# VPS37 C-terminal domain: nanobody interface notes

The nanobody covers a helical face of the target where a greasy strip of leucine, valine and aromatic side chains runs into a patch rich in positive charge. The target is the VPS37 C-terminal domain-containing protein of *Ambrosia artemisiifolia* (common ragweed), and the sequence shown may be only one domain of it. VPS37 proteins belong to ESCRT-I, a complex that helps sort membrane proteins for degradation. Nothing here was measured: the structures and the effects on binding all come from computation.

Target sequence: MIIRTSELASAQEKLNDLTKQKAEILKSYSPGSLLHKLQESMDKTDEESETLHQQLLDKEIDLATFVQRYKKLRVVYHKRALTHLAAKTSVVG

Starting nanobody sequence: QVQLVESGGGLVQAGGSLRLSCAASGSISDYFIMGWYRQAPGKQRELVAAILDNGLPAYADSVKGRFTLSRDNAKNTVYLQMNSLKPEDTAVYYCNVEDEGEYWGQGTQVTVSS

Residues are numbered sequentially along each chain, not by an antibody scheme. In the starting model, the binder's L47, A50 and L52 lay against the target's L63, V67, F66 and Y70. Binder I33 sat on Y70, K71 and R74, and Y31 on H78. Binder acids answered the positive charge: D53 paired with R74, and E98 and E102 with K71. Each candidate below was compared with the baseline, meaning the best design up to that point.

## Y31→I + I33→P + L52→D

The binder with Y31→I + I33→P + L52→D was predicted to bind the target far less avidly than the baseline, which stayed as it was. The first two changes were in CDR1 and the third in CDR2. Before them, Y31 met H78, I33 covered Y70, K71 and R74, and L52 sat on F66 and Y70. The model found no trustworthy placement for the variant, so its new contacts cannot be read. One likely problem was a charged aspartate replacing a greasy leucine beside F66, though the three changes were not separated.

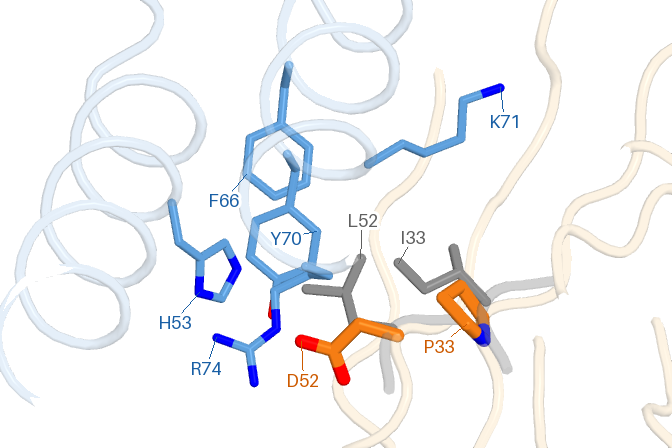
Close-up of I33→P and L52→D, laid onto the earlier design's pose, with old side chains in gray, new ones in orange and target residues H53, F66, Y70, K71 and R74 in blue. Each close-up shows one of several predicted models, with close polar atoms joined by dashes; only those that persist from model to model count as bonds in the text.

## F32→W + I33→V + E100→W

The F32→W + I33→V + E100→W substitution was predicted to enhance affinity for the target, and it became the new baseline. F32 in CDR1 and E100 in CDR3 had made no steady contact. As tryptophans, W32 packed on K71, R74, V75 and H78 and hydrogen-bonded to H78, while W100 packed on V75, H78 and K79. V33 now rested on V67 and Y70. Some older contacts were lost, including Y31 with H78. The broad aromatic surfaces probably helped, but the trial does not divide the credit.

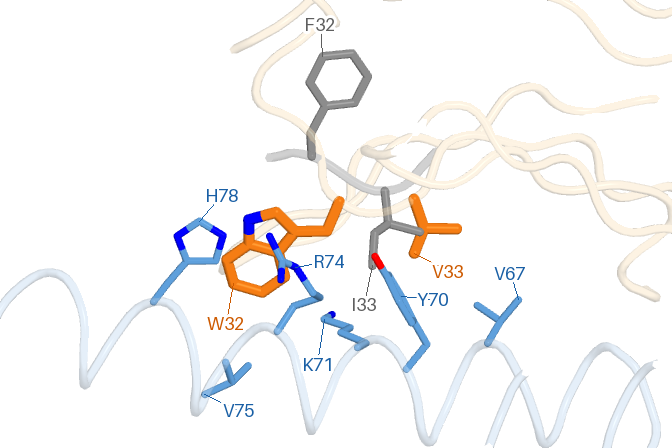
Close-up of F32→W and I33→V with target residues V67, Y70, K71, R74, V75 and H78.

## G101→S

G101→S, when placed in the baseline, was predicted to leave binding to the target about where it was, and the baseline was kept. G101, in CDR3, had only grazed K71, and S101 made no steady contact at all. With so little interaction to lose, a small polar side chain plausibly made little difference.

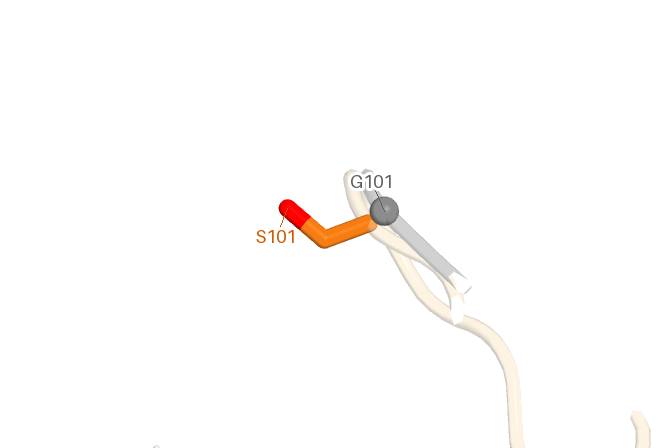
Close-up of G101→S, where no target residue is close enough to be drawn.

## L56→M

In the L56→M variant, recognition of the target was predicted to be about equal to that of the baseline, which was not replaced. L56, in CDR2, packed on H53, and M56 did the same. Both side chains are greasy and similar in size, which probably explains the match.

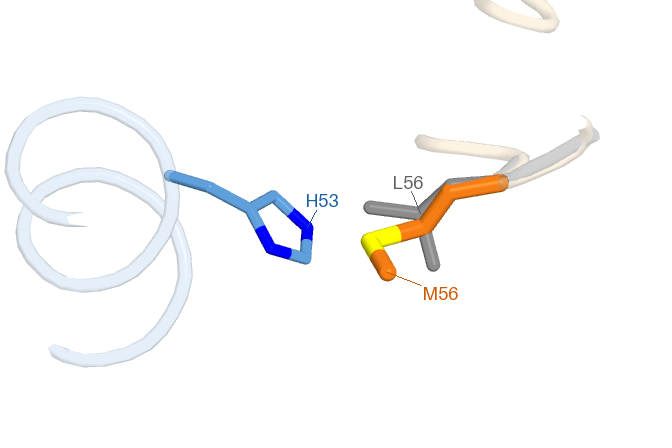
Close-up of L56→M beside target residue H53, with the old binder laid onto the new pose.

## W32→F + A58→W + Y59→P

With W32→F + A58→W + Y59→P adopted, the target was expected to be held far more weakly, so the baseline stood. W32 had been packing on K71, R74, V75 and H78, with a hydrogen bond to H78. In CDR2, A58 had lightly touched L56, L63 and F66, and Y59 had brushed L63. No reliable pose emerged for the variant, so the contacts cannot say which change did the harm. Phenylalanine does lack the ring nitrogen that lets tryptophan hydrogen-bond, a possible part of the cost.

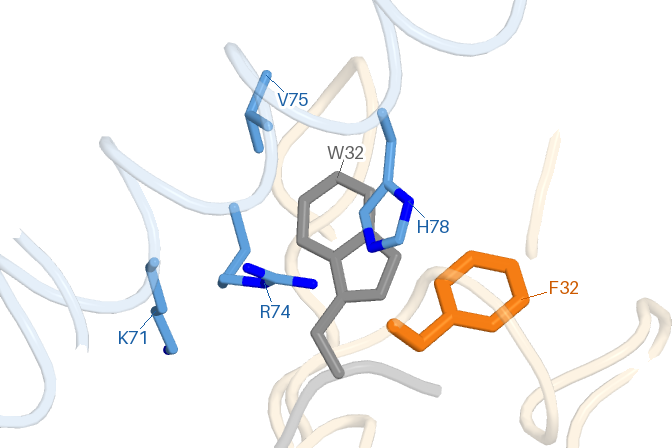
Close-up of W32→F with target residues K71, R74, V75 and H78.

## L56→M + Y59→F + D99→H

The binder with L56→M + Y59→F + D99→H was predicted to bind the target about as avidly as the baseline, which remained in place. M56 still packed on H53, and F59 still only brushed L63. In CDR3, D99 had grazed K71, whereas H99 had no steady contact. Nearby, V33 exchanged V67 for K71, and W100 also reached L82. The first two changes kept similar side chains in similar places, which may be why so little moved.

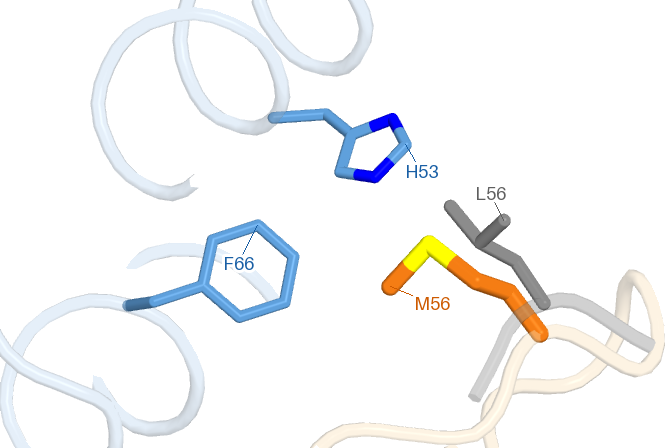
Close-up of L56→M with target residues H53 and F66.

## A58→I + E98→D + W100→Y

The A58→I + E98→D + W100→Y substitution was predicted to reduce affinity for the target sharply, and it was set aside. I58 gained packing on L63 and F66, and D98 kept the salt bridge that E98 had made with K71. Y100, however, packed on K79 and L82, giving up the contacts of W100 with V75 and H78. The smaller aromatic ring may have contributed to the loss, but the changes came together and D53 even gained contacts.

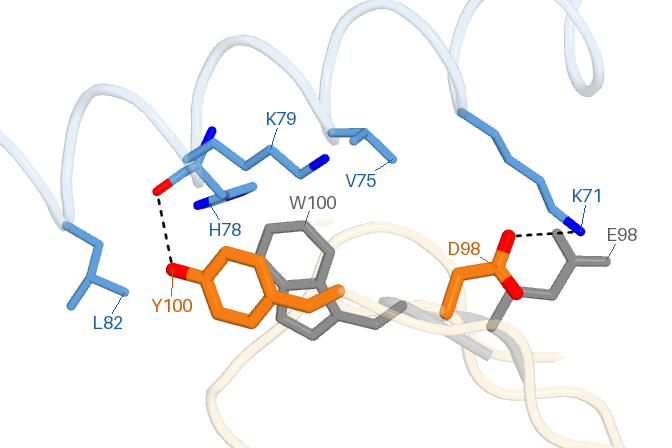
Close-up of E98→D and W100→Y with target residues K71, V75, H78, K79 and L82.

## L52→N + D53→Y + A58→P

L52→N + D53→Y + A58→P, when placed in the baseline, was predicted to shift binding very unfavorably, and the baseline was retained. All three positions were in CDR2. L52 had packed on F66 and Y70, D53 had hydrogen-bonded to Y70 and formed a salt bridge with R74, and A58 had made only light contact. The variant had no dependable pose. Tyrosine cannot replace the negative charge that D53 offered R74, a plausible but unisolated cause.

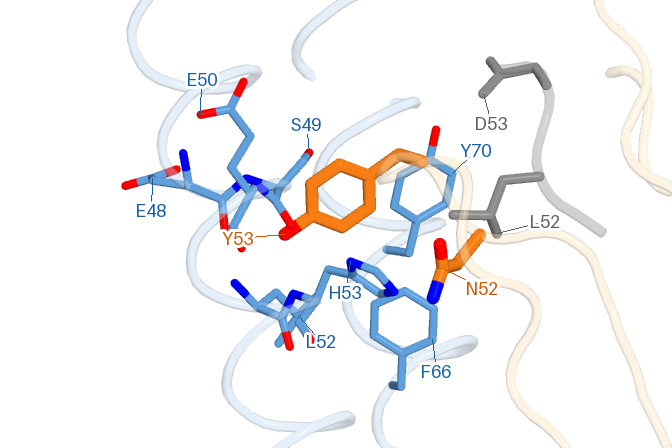
Close-up of L52→N and D53→Y, laid onto the earlier design's pose, with target residues E48, S49, E50, L52, H53, F66 and Y70.

## A58→Y

In the A58→Y variant, recognition of the target was predicted to be far poorer than in the baseline, which was kept. Y58 packed on H53, L56, L63 and F66, where A58 had barely reached the last three. Meanwhile V33 lost Y70 and L56 lost H53. The larger side chain may have displaced these neighbors, since more contact at position 58 did not bring a better prediction.

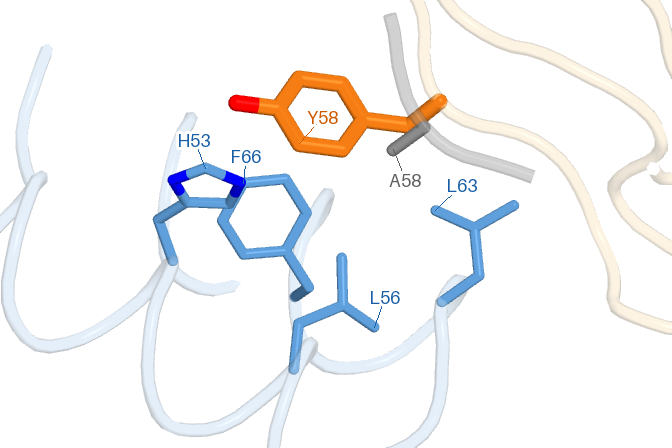
Close-up of A58→Y with target residues H53, L56, L63 and F66.

## D99→S

With D99→S adopted, the target was expected to be held more weakly, and the change was not carried forward. D99 had only grazed K71, and S99 had no steady contact. V33 shifted from V67 to K71, and W100 added L82. The contacts do not explain the result: D99→H, tested alongside two other changes, showed the same shifts with no clear predicted cost.

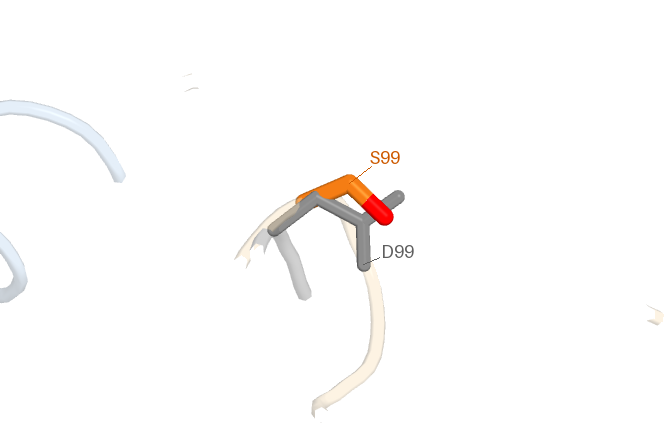
Close-up of D99→S, where no target residue is close enough to be drawn.

## A58→H

The binder with A58→H was predicted to bind the target far less avidly than the baseline, which stayed put. H58 packed on H53, L56, L63 and F66, while L56 lost its contact with H53. W100 gained L82. A polar histidine is probably a poor match for the greasy L56, L63 and F66.

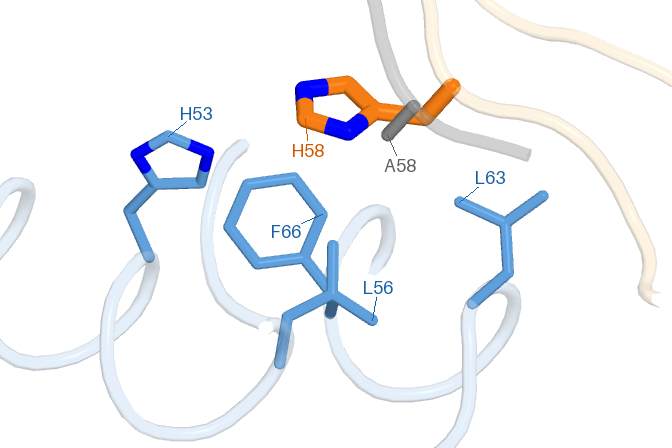
Close-up of A58→H with target residues H53, L56, L63 and F66.

## A58→L

The A58→L substitution was predicted to enhance affinity for the target, and it was taken into the baseline. L58 packed firmly on L56, L63 and F66, which A58 had barely touched. L56 of the binder kept its place on H53, and W100 gained L82. A greasy, non-aromatic side chain appeared to suit this greasy spot, and here the change was tested alone.

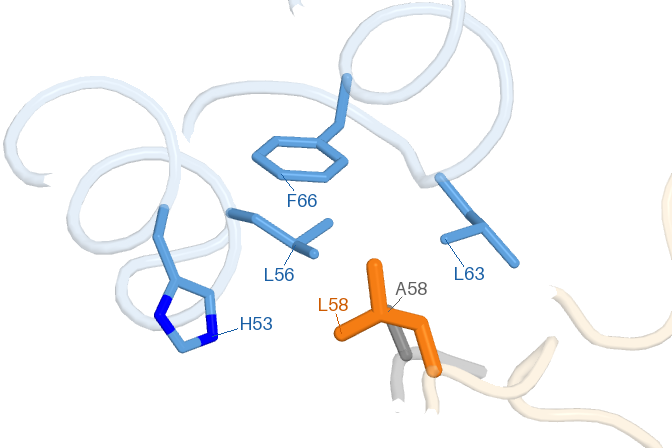
Close-up of A58→L with target residues H53, L56, L63 and F66.

## A50→G + L52→G + L56→Y

A50→G + L52→G + L56→Y, when placed in the baseline, was predicted to shift binding very unfavorably, leaving the baseline unchanged. Within CDR2, A50 had lightly touched V67, L52 had packed on F66 and Y70, and L56 had packed on H53. No credible pose was found for the variant. Glycine at position 52 has no side chain to cover F66 and Y70, a likely weakness, although the trial does not isolate it.

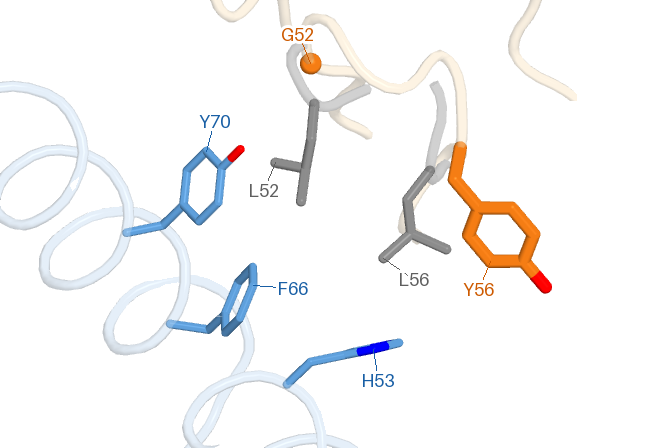
Close-up of L52→G and L56→Y, laid onto the earlier design's pose, with target residues H53, F66 and Y70.

## E102→D

In the E102→D variant, recognition of the target was predicted to be poorer than in the baseline, which was kept. E102, in CDR3, no longer had a steady contact in the baseline, whereas D102 formed a salt bridge with K71. Against that, W32 lost its hydrogen bond to H78, V33 lost V67 and L56 lost H53. These losses may have outweighed the new charge pair.

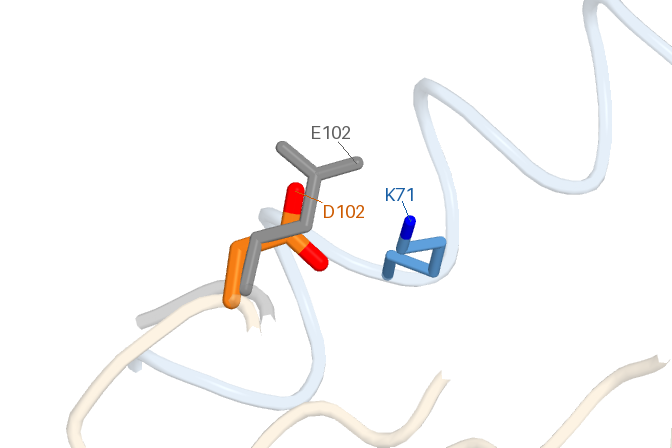
Close-up of E102→D near target residue K71, with the old binder laid onto the new pose.

## L56→R + P57→T + E102→D

With L56→R + P57→T + E102→D adopted, the target was expected to be held more tightly, and this candidate became the baseline. R56 stayed on H53 and added a salt bridge with E50. T57, like P57, made no steady contact, and D102 only grazed K71. E98 lost its salt bridge with K71, while the binder's K64 no longer sat close to the like-charged K59. The pairing of R56 with an acid is a plausible source of the gain, but it was not tested alone.

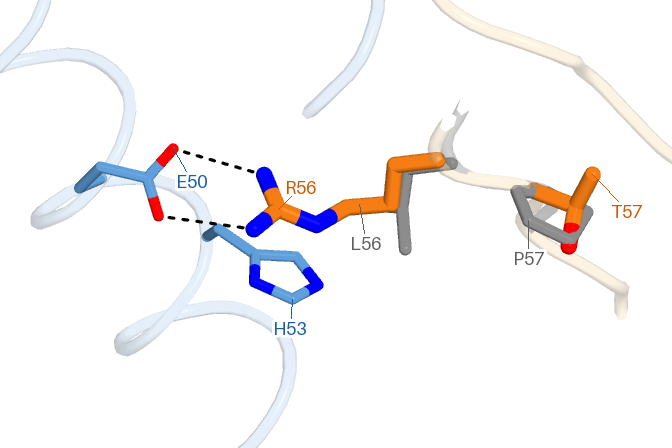
Close-up of L56→R and P57→T with target residues E50 and H53.

## W32→F + L58→A + D102→E

The binder with W32→F + L58→A + D102→E was predicted to bind the target far less avidly than the baseline, which was retained. F32 still packed on R74, V75 and H78 but lost K71 and the hydrogen bond to H78. A58 barely touched L56 and L63, and E102 had no steady contact. E98 regained its salt bridge with K71, evidently without making up the difference. The loss of greasy surface at position 58 probably mattered, in line with the separate A58→L result.

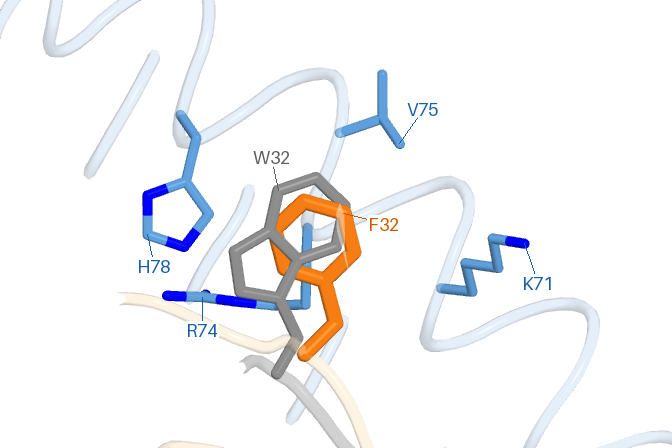
Close-up of W32→F with target residues K71, R74, V75 and H78.

## V33→W + N54→Y + G101→A

The V33→W + N54→Y + G101→A substitution was predicted to reduce affinity for the target, and the baseline was kept. W33 added K71 to V67 and Y70, and Y54 gained hydrogen bonds to D46, R74 and Y77. A101 lost the slight touch G101 had on K71. Elsewhere, W32 lost its hydrogen bond to H78 and L47 lost V67. The bulkier side chains may have disturbed these established contacts, though the changes were not separated.

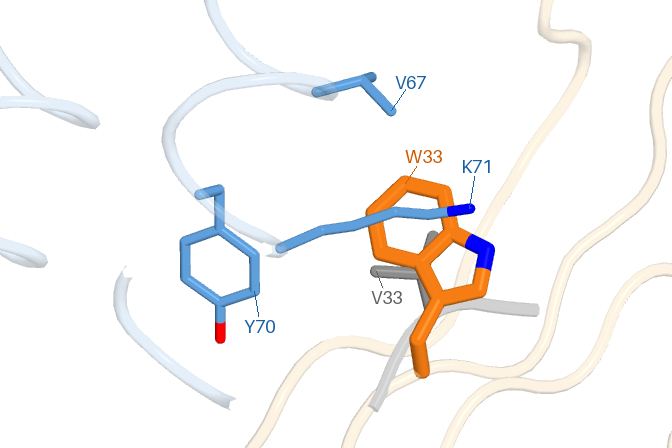
Close-up of V33→W with target residues V67, Y70 and K71.

## The best design

The best design overall was the candidate that brought in L56→R + P57→T + E102→D, on top of the earlier A58→L and F32→W + I33→V + E100→W. It was predicted to bind far better than the starting nanobody, with moderate confidence in the modelled interface.

Final nanobody sequence: QVQLVESGGGLVQAGGSLRLSCAASGSISDYWVMGWYRQAPGKQRELVAAILDNGRTLYADSVKGRFTLSRDNAKNTVYLQMNSLKPEDTAVYYCNVEDWGDYWGQGTQVTVSS

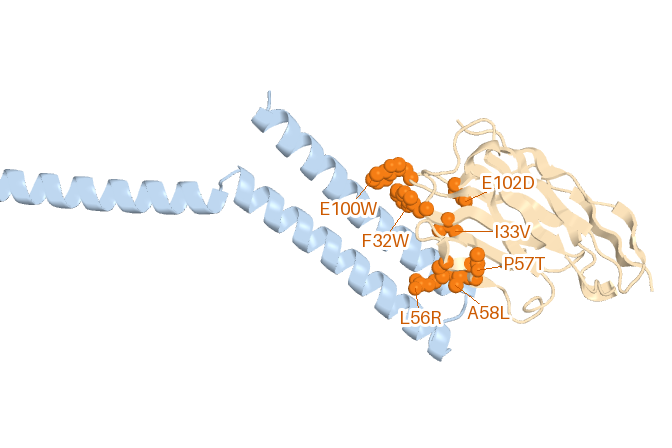
The whole final complex, with the target in pale blue, the binder in pale orange and the side chains that differ from the start as orange spheres.

## What this target wants from a binder

The predictions favor a greasy center flanked by aromatic and charged contacts. Position 58 gives the clearest lesson. Leucine, tested alone, improved on alanine against L56, L63 and F66, while tyrosine and histidine, also tested alone, were far worse despite touching more of the target. Filling this spot with any large side chain is therefore not enough. Isoleucine failed only in company, so its own effect is unknown.

Position 52 appears to need a greasy side chain for F66 and Y70, and position 53 an acid for R74 and Y70. Every replacement there did badly, but always alongside other changes. Tryptophan at 32 and 100 is favored against the stretch from K71 to K79, again without a single-change test. A modest valine serves at 33, where proline and tryptophan both appeared in losing groups.

At position 56, leucine and methionine are nearly interchangeable, and arginine is attractive because it can reach E50, though its benefit was never isolated. CDR3 calls for caution. E102→D looked harmful alone yet was part of a winning group, and D99→S was unfavorable for reasons the contacts do not show. It seems wise to avoid polar or charged groups against F66, and to avoid judging a change by its new contacts alone, because several candidates gained contacts and were still predicted to bind less well.